# Swaps in a minibinder against a Limibacillus copper(I)-binding protein

A methionine on one of the target's strands lay where a strand and a helix of the starting binder both met the site, with other methionines and an arginine nearby. The target was the copper(I)-binding protein of Limibacillus halophilus, possibly a single domain of it, and the binder was a 64-residue minibinder. All structures and binding effects here were computed rather than measured, and may be mistaken.

Target sequence: MRPMFSFFAAVLLLAATQAMASDLSTNNAWSRVTMGAGHTGAVFLEITNQSQEPRRLVSAETSLAERAEVHSNEMVDGVMKMRRMEEIEIPAGETVTLEPGGLHVMLFGLTQALKEGEHFDVKLMFDDGAEVTATVMVMPIGHMGGAMDGHMGNHSGSSHTTN

Starting binder: DNVKDVEVDGRKFKVEMVEDRENYVIFRITTEKGNILDVQLKQEAATLPAIEIVLLFYSELLKQ

Predicted starting complex, target first:
Amino acid sequence: MRPMFSFFAAVLLLAATQAMASDLSTNNAWSRVTMGAGHTGAVFLEITNQSQEPRRLVSAETSLAERAEVHSNEMVDGVMKMRRMEEIEIPAGETVTLEPGGLHVMLFGLTQALKEGEHFDVKLMFDDGAEVTATVMVMPIGHMGGAMDGHMGNHSGSSHTTN
Amino acid sequence: DNVKDVEVDGRKFKVEMVEDRENYVIFRITTEKGNILDVQLKQEAATLPAIEIVLLFYSELLKQ
């Protein structure tokens, strides 16, 4: 009787651990090509919260930048203003899209150029201590977003972005 | 018409398209102190929002 209960308890603990790892996810993470070291980049992506509680993105980091911050763009009296955000709320069961002209992650003090066709990791940190890593694809300078990497028949396949 | 105002970290920039040729465009970024950076980009960059143009060169603009 008692050995059977101990075995079931161990199995239950493993199952609970696995369930917690799936609550936050990212998709379609991209950045544009940049100039070299010391320059600024921006990361765009989708963040999905599958939990029953609102979650808040509060910071980001990457080995390719000295500092990363969450920012928003808004039009105020005919001026496009970029503002640092303390957090981005991802409502329960929803997806928030970070896209040009809206919310984004700024990368300050890049250690190197972001080159078309390369990828790098950005770690996203949430108010409850959760961390999610997004793999960011570097896209041509004119890219405005899309479904998947390689979208946009007018991107790297036939594109001639910078010279 | 071609002039857009941008604010980044409380710093104001003016972005103008000063040349628009078949295969390139030139944007002029002016800082609050009146410093100017002219940048040449491929023609497909002519559709970028002014905020994105500033972001591409923000580190350079801070040196001014």
């Amino acid at each position: 009787m008692r050995p059977m209960f101990s075995f079931f308890a161990a199995v239950l603990l493993l199952a609970a651990t696995q369930a917690m790892a799936s609550d936050l996810s990212t998709n379609n993470a991209w950045s544009r090509v940049t100039m070299g070291a010391g320059h600024t980049g921006a990361v765009f992506l989708e963040i999905t919260n599958q939990s029953q509680e609102p979650r808040r993105l509060v910071s980001a980091e990457t080995s390719l930048a000295e500092r990363a911050e969450v920012h928003s763009n808004e039009m105020v009296d005919g001026v496009m203003k970029m503002r640092r955000m303390e957090e981005i709320e991802i409502p329960a069961g929803e997806t928030v899209t970070l896209e040009p002209g809206g919310l984004h992650v700024m990368l300050f003090g890049l250690t190197q150029a972001l080159k078309e066709g390369e990828h790098f990791d950005v770690k996203l940190m949430f108010d409850d201590g959760a961390e999610v890593t997004a793999t960011v694809m570097v896209m041509p300078i004119g890219h405005m977003g899309g479904a998947m990497d390689g979208h946009m028949g007018n991107h790297s396949g036939s594109s001639h972005t910078t010279n | 018409d071609n002039v857009k105002d941008v604010e980044v970290d409380g710093r104001k920039f003016k972005v103008e398209m000063v040349e628009d040729r078949e295969n390139y465009v030139i944007f002029r970024i002016t800082t609050e102190k009146g410093n100017i950076l002219d940048v040449q980009l491929k023609q497909e960059a002519a559709t970028l929002p002014a905020i994105e143009i500033v972001l591409l060169f923000y580190s350079e603009l801070l040196k001014q």

Each trial altered the template, meaning the best design up to that point, and was compared with it.

## Trial 1: glutamate in place of Leu56

The binder's Leu56, on its second helix, rested against target Ile141. With glutamate there, the design came out far behind in the prediction. No reliable pose emerged, perhaps because a charge was costly beside this nonpolar side chain.

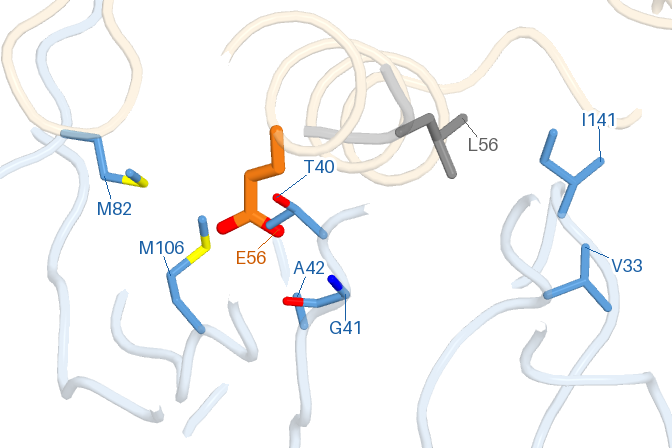
Glutamate (orange) in place of Leu56 (gray), laid onto the template's pose, with target residues including Thr40 and Ile141 in blue. The close-ups each come from a single predicted structure, whose polar contacts are dashed; the text goes by what most predictions agree on, which may be fewer bonds.

## Trial 2: serine in place of Glu52

On the same helix, Glu52 lay against target Arg32 and formed a salt bridge with it. Serine was predicted to be very damaging. The model found no dependable placement, plausibly because a short, neutral side chain could not replace the charge pairing.

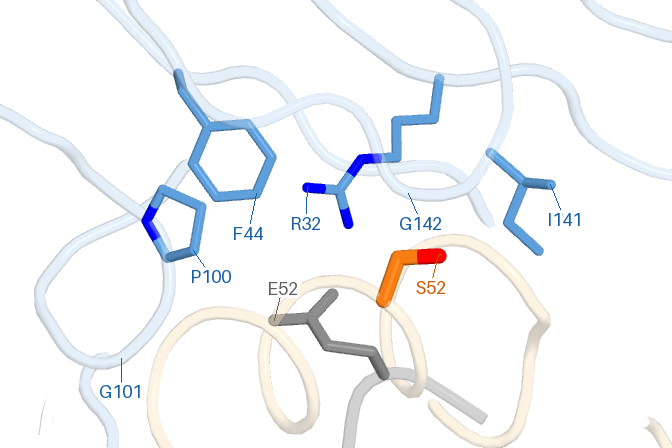
Serine in place of Glu52, with target Arg32, Phe44 and Pro100.

## Trial 3: lysine in place of Thr47

Thr47, on the binder's first helix, had no consistent contact with the target. The lysine variant came out ahead in the prediction and became the template. Lys47 reached target Gly142, and the pose shifted. The binder's Asp9 gained hydrogen bonds to target His71 and the backbones of Met82 and Arg84, so the benefit may have come partly from repositioning.

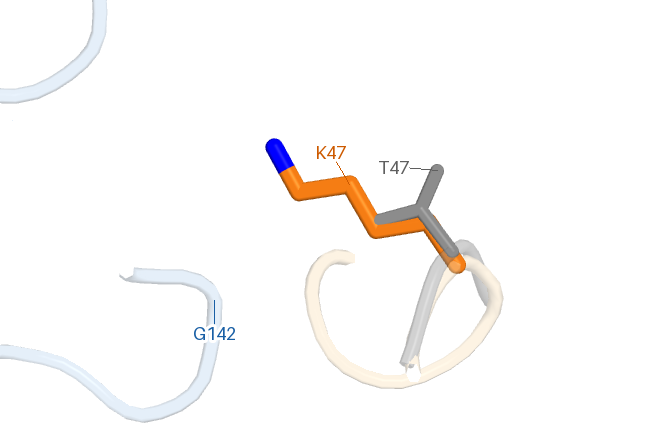
Lysine in place of Thr47, with target Gly142.

## Trial 4: lysine in place of Glu7, leucine in place of Ile51

Glu7, on the binder's first strand, paired backbone to backbone with target Met80 and Met82 and touched Lys81. Ile51, on the second helix, leaned on the same methionines. By the model, this variant was much less likely to bind. It had no convincing pose. Repulsion between Lys7 and target Lys81 was a possible cause, but neither swap was tested alone.

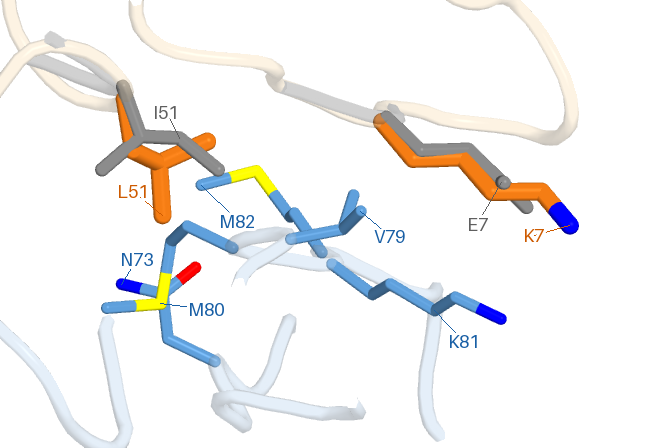
Lysine in place of Glu7 and leucine in place of Ile51, laid onto the template's pose, with target Met80, Lys81 and Met82.

## Trial 5: leucine in place of Asp5, methionine in place of Ile51

The binder's Asp5 touched target Val79 and bonded through its backbone to Met80, while its Ile51 met target Met80 and Met82. The pair of swaps was predicted to be advantageous and was carried forward. Both new residues kept those contacts. The binder's Glu52 gained packing against target Arg32, and its Asp9 lost the bond to target His71. Leucine may have suited the nonpolar valine, or flexible methionine its neighbours, but the credit could not be divided.

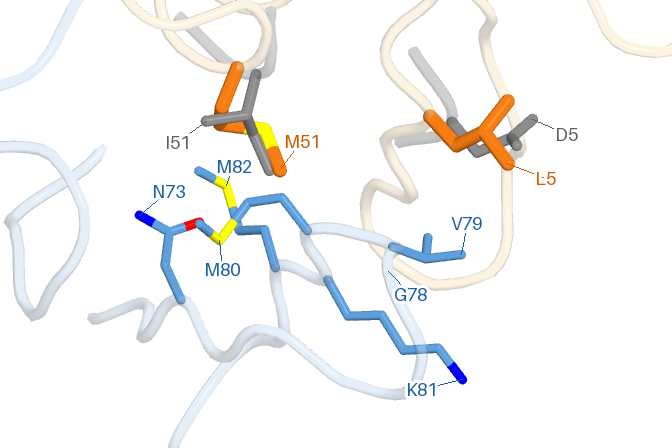
Leucine in place of Asp5 and methionine in place of Ile51, with target Val79, Met80 and Met82.

## Trial 6: isoleucine in place of Leu55

Leu55, on the second helix, sat against target Met82 and Met106. Isoleucine made the design more likely to bind, by the model, and entered the template. It kept both methionine contacts, reached target Gly41 and Ala42, and made a backbone hydrogen bond to Thr40. The binder's Glu52 gained target Pro100, and its Leu56 moved from target Ile141 to Thr34. Branching closer to the backbone probably fitted this surface better at the same size.

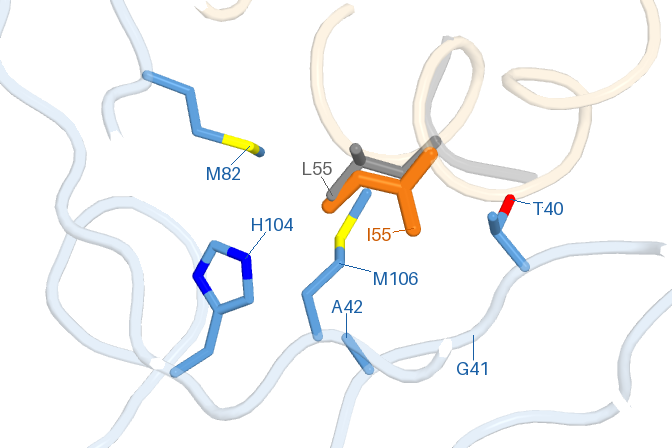
Isoleucine in place of Leu55, with target Thr40, Ala42, Met82 and Met106.

## Trial 7: lysine in place of Glu7, threonine in place of Ala45

The binder's Glu7 ran alongside target Met80, Lys81 and Met82, and its first-helix Ala45 touched target Ile141. The prediction put this variant far behind. In a different pose, Lys7 had no lasting contact and Thr45 only grazed target Met82. A second setback involving Lys7 strengthened the suspicion of charge repulsion without proving it.

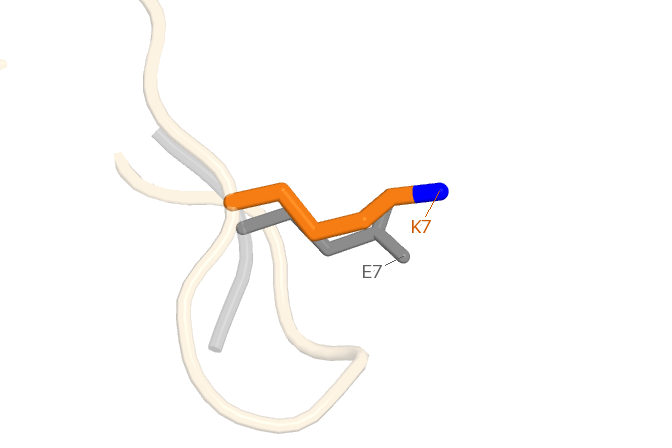
Lysine in place of Glu7, with the old binder laid onto the new pose and no target residue near enough to draw.

## Trial 8: leucine in place of Pro49

Pro49, in the loop between the binder's helices, contacted target Met144. Leucine was predicted to be severely damaging. No trustworthy pose remained. Since leucine is also nonpolar, proline's rigidity may have been what the loop needed.

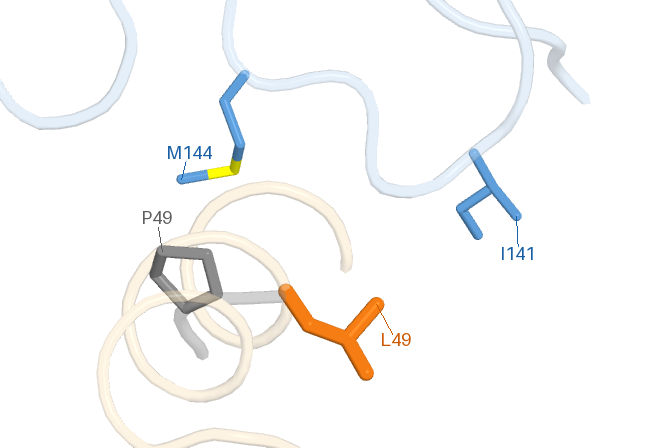
Leucine in place of Pro49, with target Ile141 and Met144.

## Trial 9: glutamine in place of both Glu52 and Tyr58

The binder's Glu52 held its salt bridge to target Arg32 and touched Pro100, while its Tyr58 covered target Thr40, Met106 and Phe108. The glutamines left the design far less likely to bind, by the model. Gln52 still touched and hydrogen-bonded to Arg32, but Gln58 merely brushed the target, and the binder's Ile55 and Leu56 lost some packing. Losing the charge, the aromatic ring or both could explain the drop.

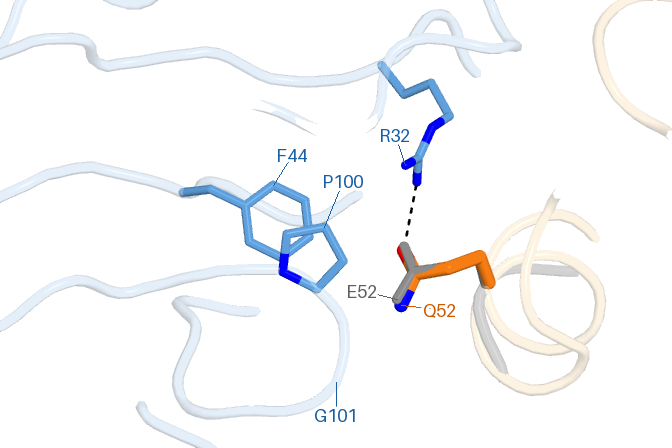
Glutamine in place of Glu52, with target Arg32, Phe44 and Pro100.

## Trial 10: tyrosine in place of both Asp9 and Leu56

The binder's loop residue Asp9 bonded to the backbones of target Met82 and Arg84, and its Leu56 touched target Arg32 and Thr34. The swaps were predicted to be tolerated, with no clear gain, so the template stayed. Tyr9 hydrogen-bonded to target Glu69 and His71, and Tyr56 lay against target Thr34, Met35 and Ile141. Such gains may have been offset by Ile55 losing touch with target Gly41 and Ala42.

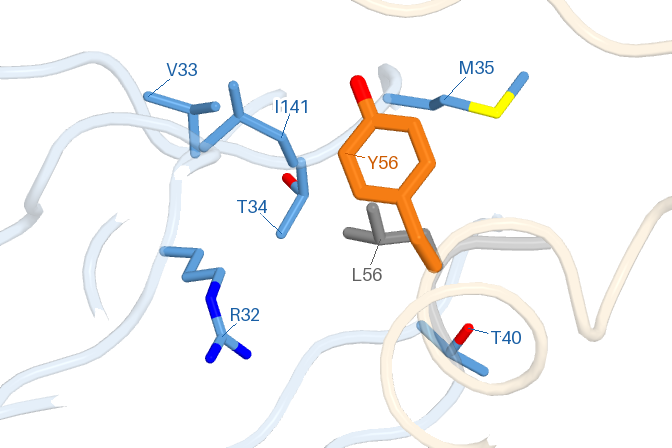
Tyrosine in place of Leu56, with target Thr34, Met35 and Ile141.

## Trial 11: glutamine in place of Leu5, glycine in place of Asp9

The binder's Leu5 touched target Val79 and paired with Met80, while its Asp9 bonded to target Met82 and Arg84. This variant came out about level in the prediction and was not kept. Gln5 preserved leucine's contacts, whereas Gly9 scarcely reached Met82. Neither old side chain appeared essential.

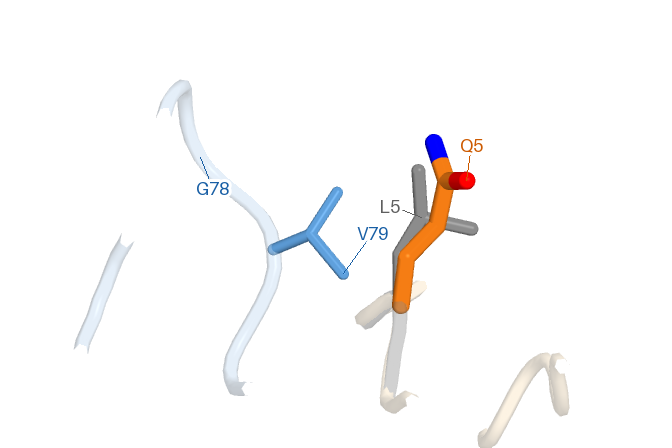
Glutamine in place of Leu5, with target Gly78 and Val79.

## Trial 12: isoleucine in place of Glu7, tryptophan in place of Ile55

The binder's Glu7 paired with the target strand beside Lys81, and its Ile55 fitted against target Gly41, Ala42, Met82 and Met106. Together the swaps were predicted to be highly damaging. Ile7 retained the backbone pairing. Trp55 reached target Phe44, Asn73 and His104 but lost the bond to Thr40. Excess bulk or the missing negative charge near Lys81 may have outweighed the wider contact.

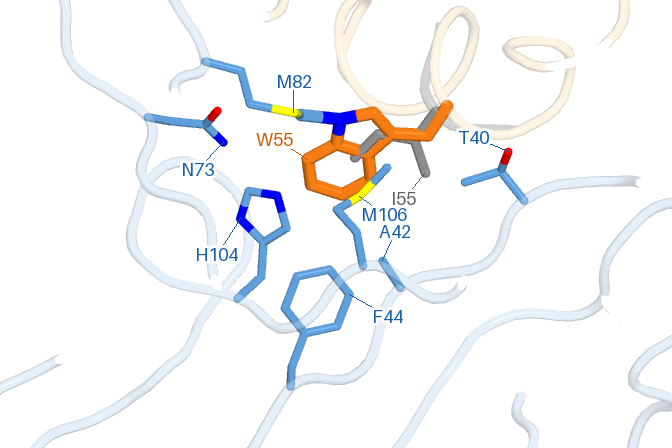
Tryptophan in place of Ile55, with target Phe44, Asn73, Met82 and His104.

## Trial 13: tryptophan in place of Leu48

Leu48, in the loop between the helices, rested on target Ile141 and Gly142. Tryptophan fell far behind in the prediction. It touched target Arg32 and Ile141 and bonded to the latter's backbone. However, the binder's Pro49, Glu52 and Tyr58 lost packing against target Met144, Arg32 and Met106, respectively, suggesting that the large ring disturbed more useful contacts.

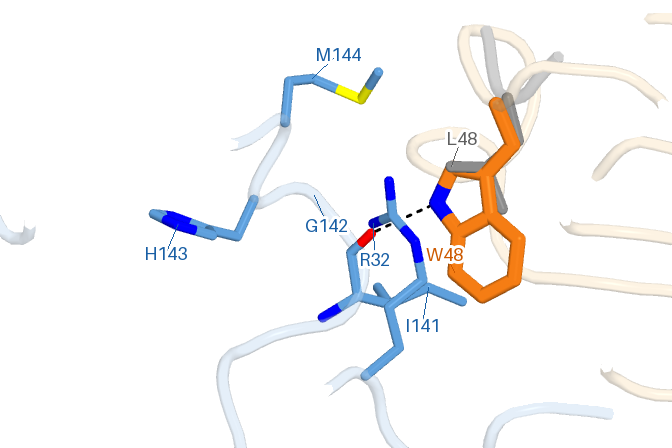
Tryptophan in place of Leu48, with target Arg32, Ile141 and Met144.

## Trial 14: valine in place of Ile55, lysine in place of Tyr58

The binder's Ile55 and Tyr58 together covered a patch including target Ala42, Met82, Met106 and Phe108. By the model, binding became much less likely. Val55 kept only target Met106 and the backbone bond to Thr40, Lys58 touched only Thr40, and the binder's Asp9 lost its hydrogen bonds. A smaller residue and a charged one probably covered this nonpolar patch poorly, though their effects were not separated.

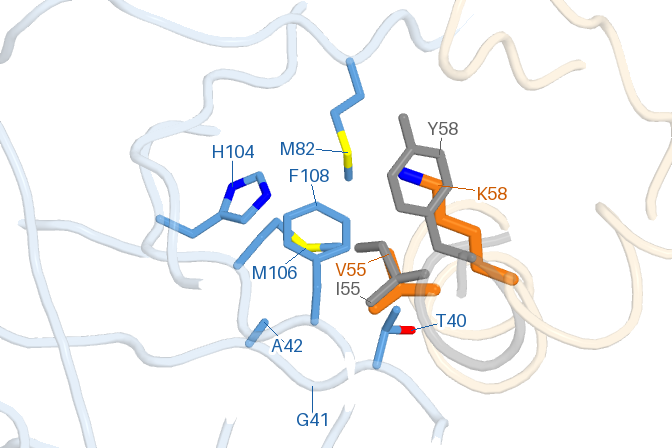
Valine in place of Ile55 and lysine in place of Tyr58, with target Thr40, Met106 and Phe108.

## Trial 15: phenylalanine in place of Val8

Val8, on the binder's first strand, touched target Met82. Phenylalanine was predicted to be tolerated, leaving the template unchanged. The ring also reached target Met106 and Phe108, but the binder's Tyr58 lost Met106, so one contact may simply have replaced another.

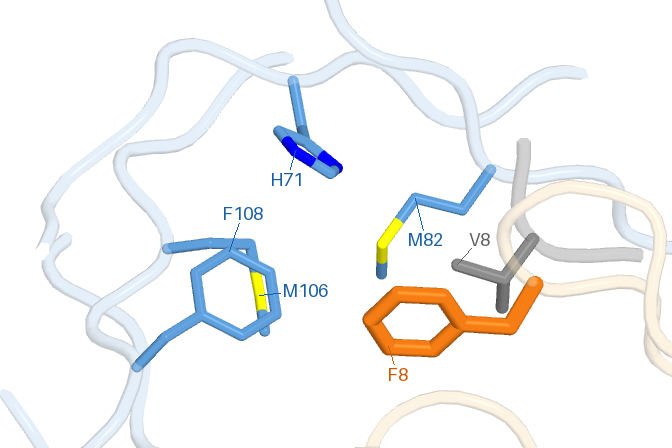
Phenylalanine in place of Val8, with target Met82, Met106 and Phe108.

## Trial 16: valine in place of Leu5, alanine in place of Val8

The binder's Leu5 met target Val79 and Met80, and its Val8 met target Met82. The smaller pair finished roughly even in the prediction and was not adopted. Val5 made only glancing contact, while Ala8 still touched Met82. The binder's Tyr58 also reached that methionine, perhaps compensating for contacts lost by its Ile55 and Ser59.

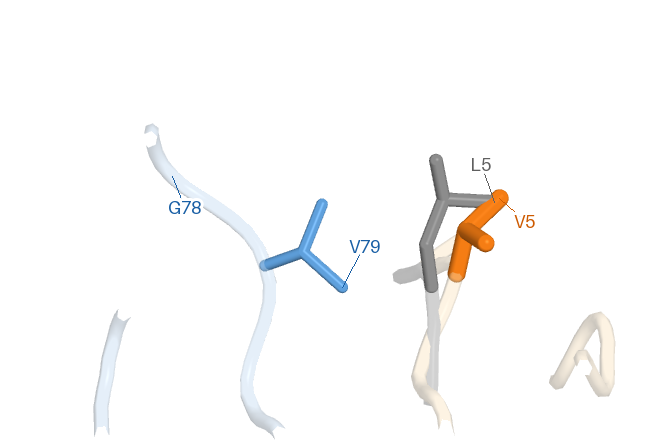
Valine in place of Leu5, with target Gly78 and Val79.

## The final design and what the predictions favored

The best design came from trial 6 and stood far ahead of the start in the prediction. It carried leucine in place of Asp5, lysine in place of Thr47, methionine in place of Ile51 and isoleucine in place of Leu55.

Final binder: DNVKLVEVDGRKFKVEMVEDRENYVIFRITTEKGNILDVQLKQEAAKLPAMEIVILFYSELLKQ

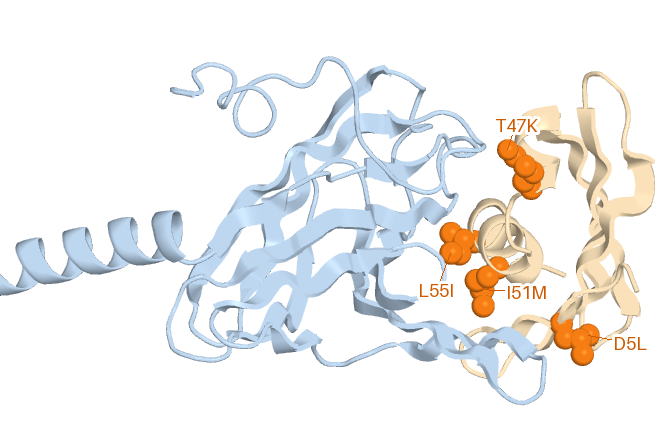
The final complex, with the target pale blue, the binder pale orange and side chains that differ from the start as orange spheres.

The predictions favored a binder strand paired with the backbone of target Met80 and Met82, beside a helix covering the methionine-rich surface. On that helix they favored glutamate at 52 opposite target Arg32, and isoleucine over leucine at 55. The best design also had nonpolar methionine at 51, uncharged leucine at 56 and aromatic tyrosine at 58, although positions 51 and 58 were tested only in paired swaps. Leading into the helix, lysine at 47, leucine at 48 and proline at 49 were preferred. Binder positions 5, 8 and 9 accepted varied side chains.

Single swaps argued against glutamate at 56, serine at 52, tryptophan at 48 and leucine at 49. Paired swaps warned, less directly, against giving up glutamate at 7, enlarging or shrinking residue 55, and replacing the ring at 58 with a polar or charged chain.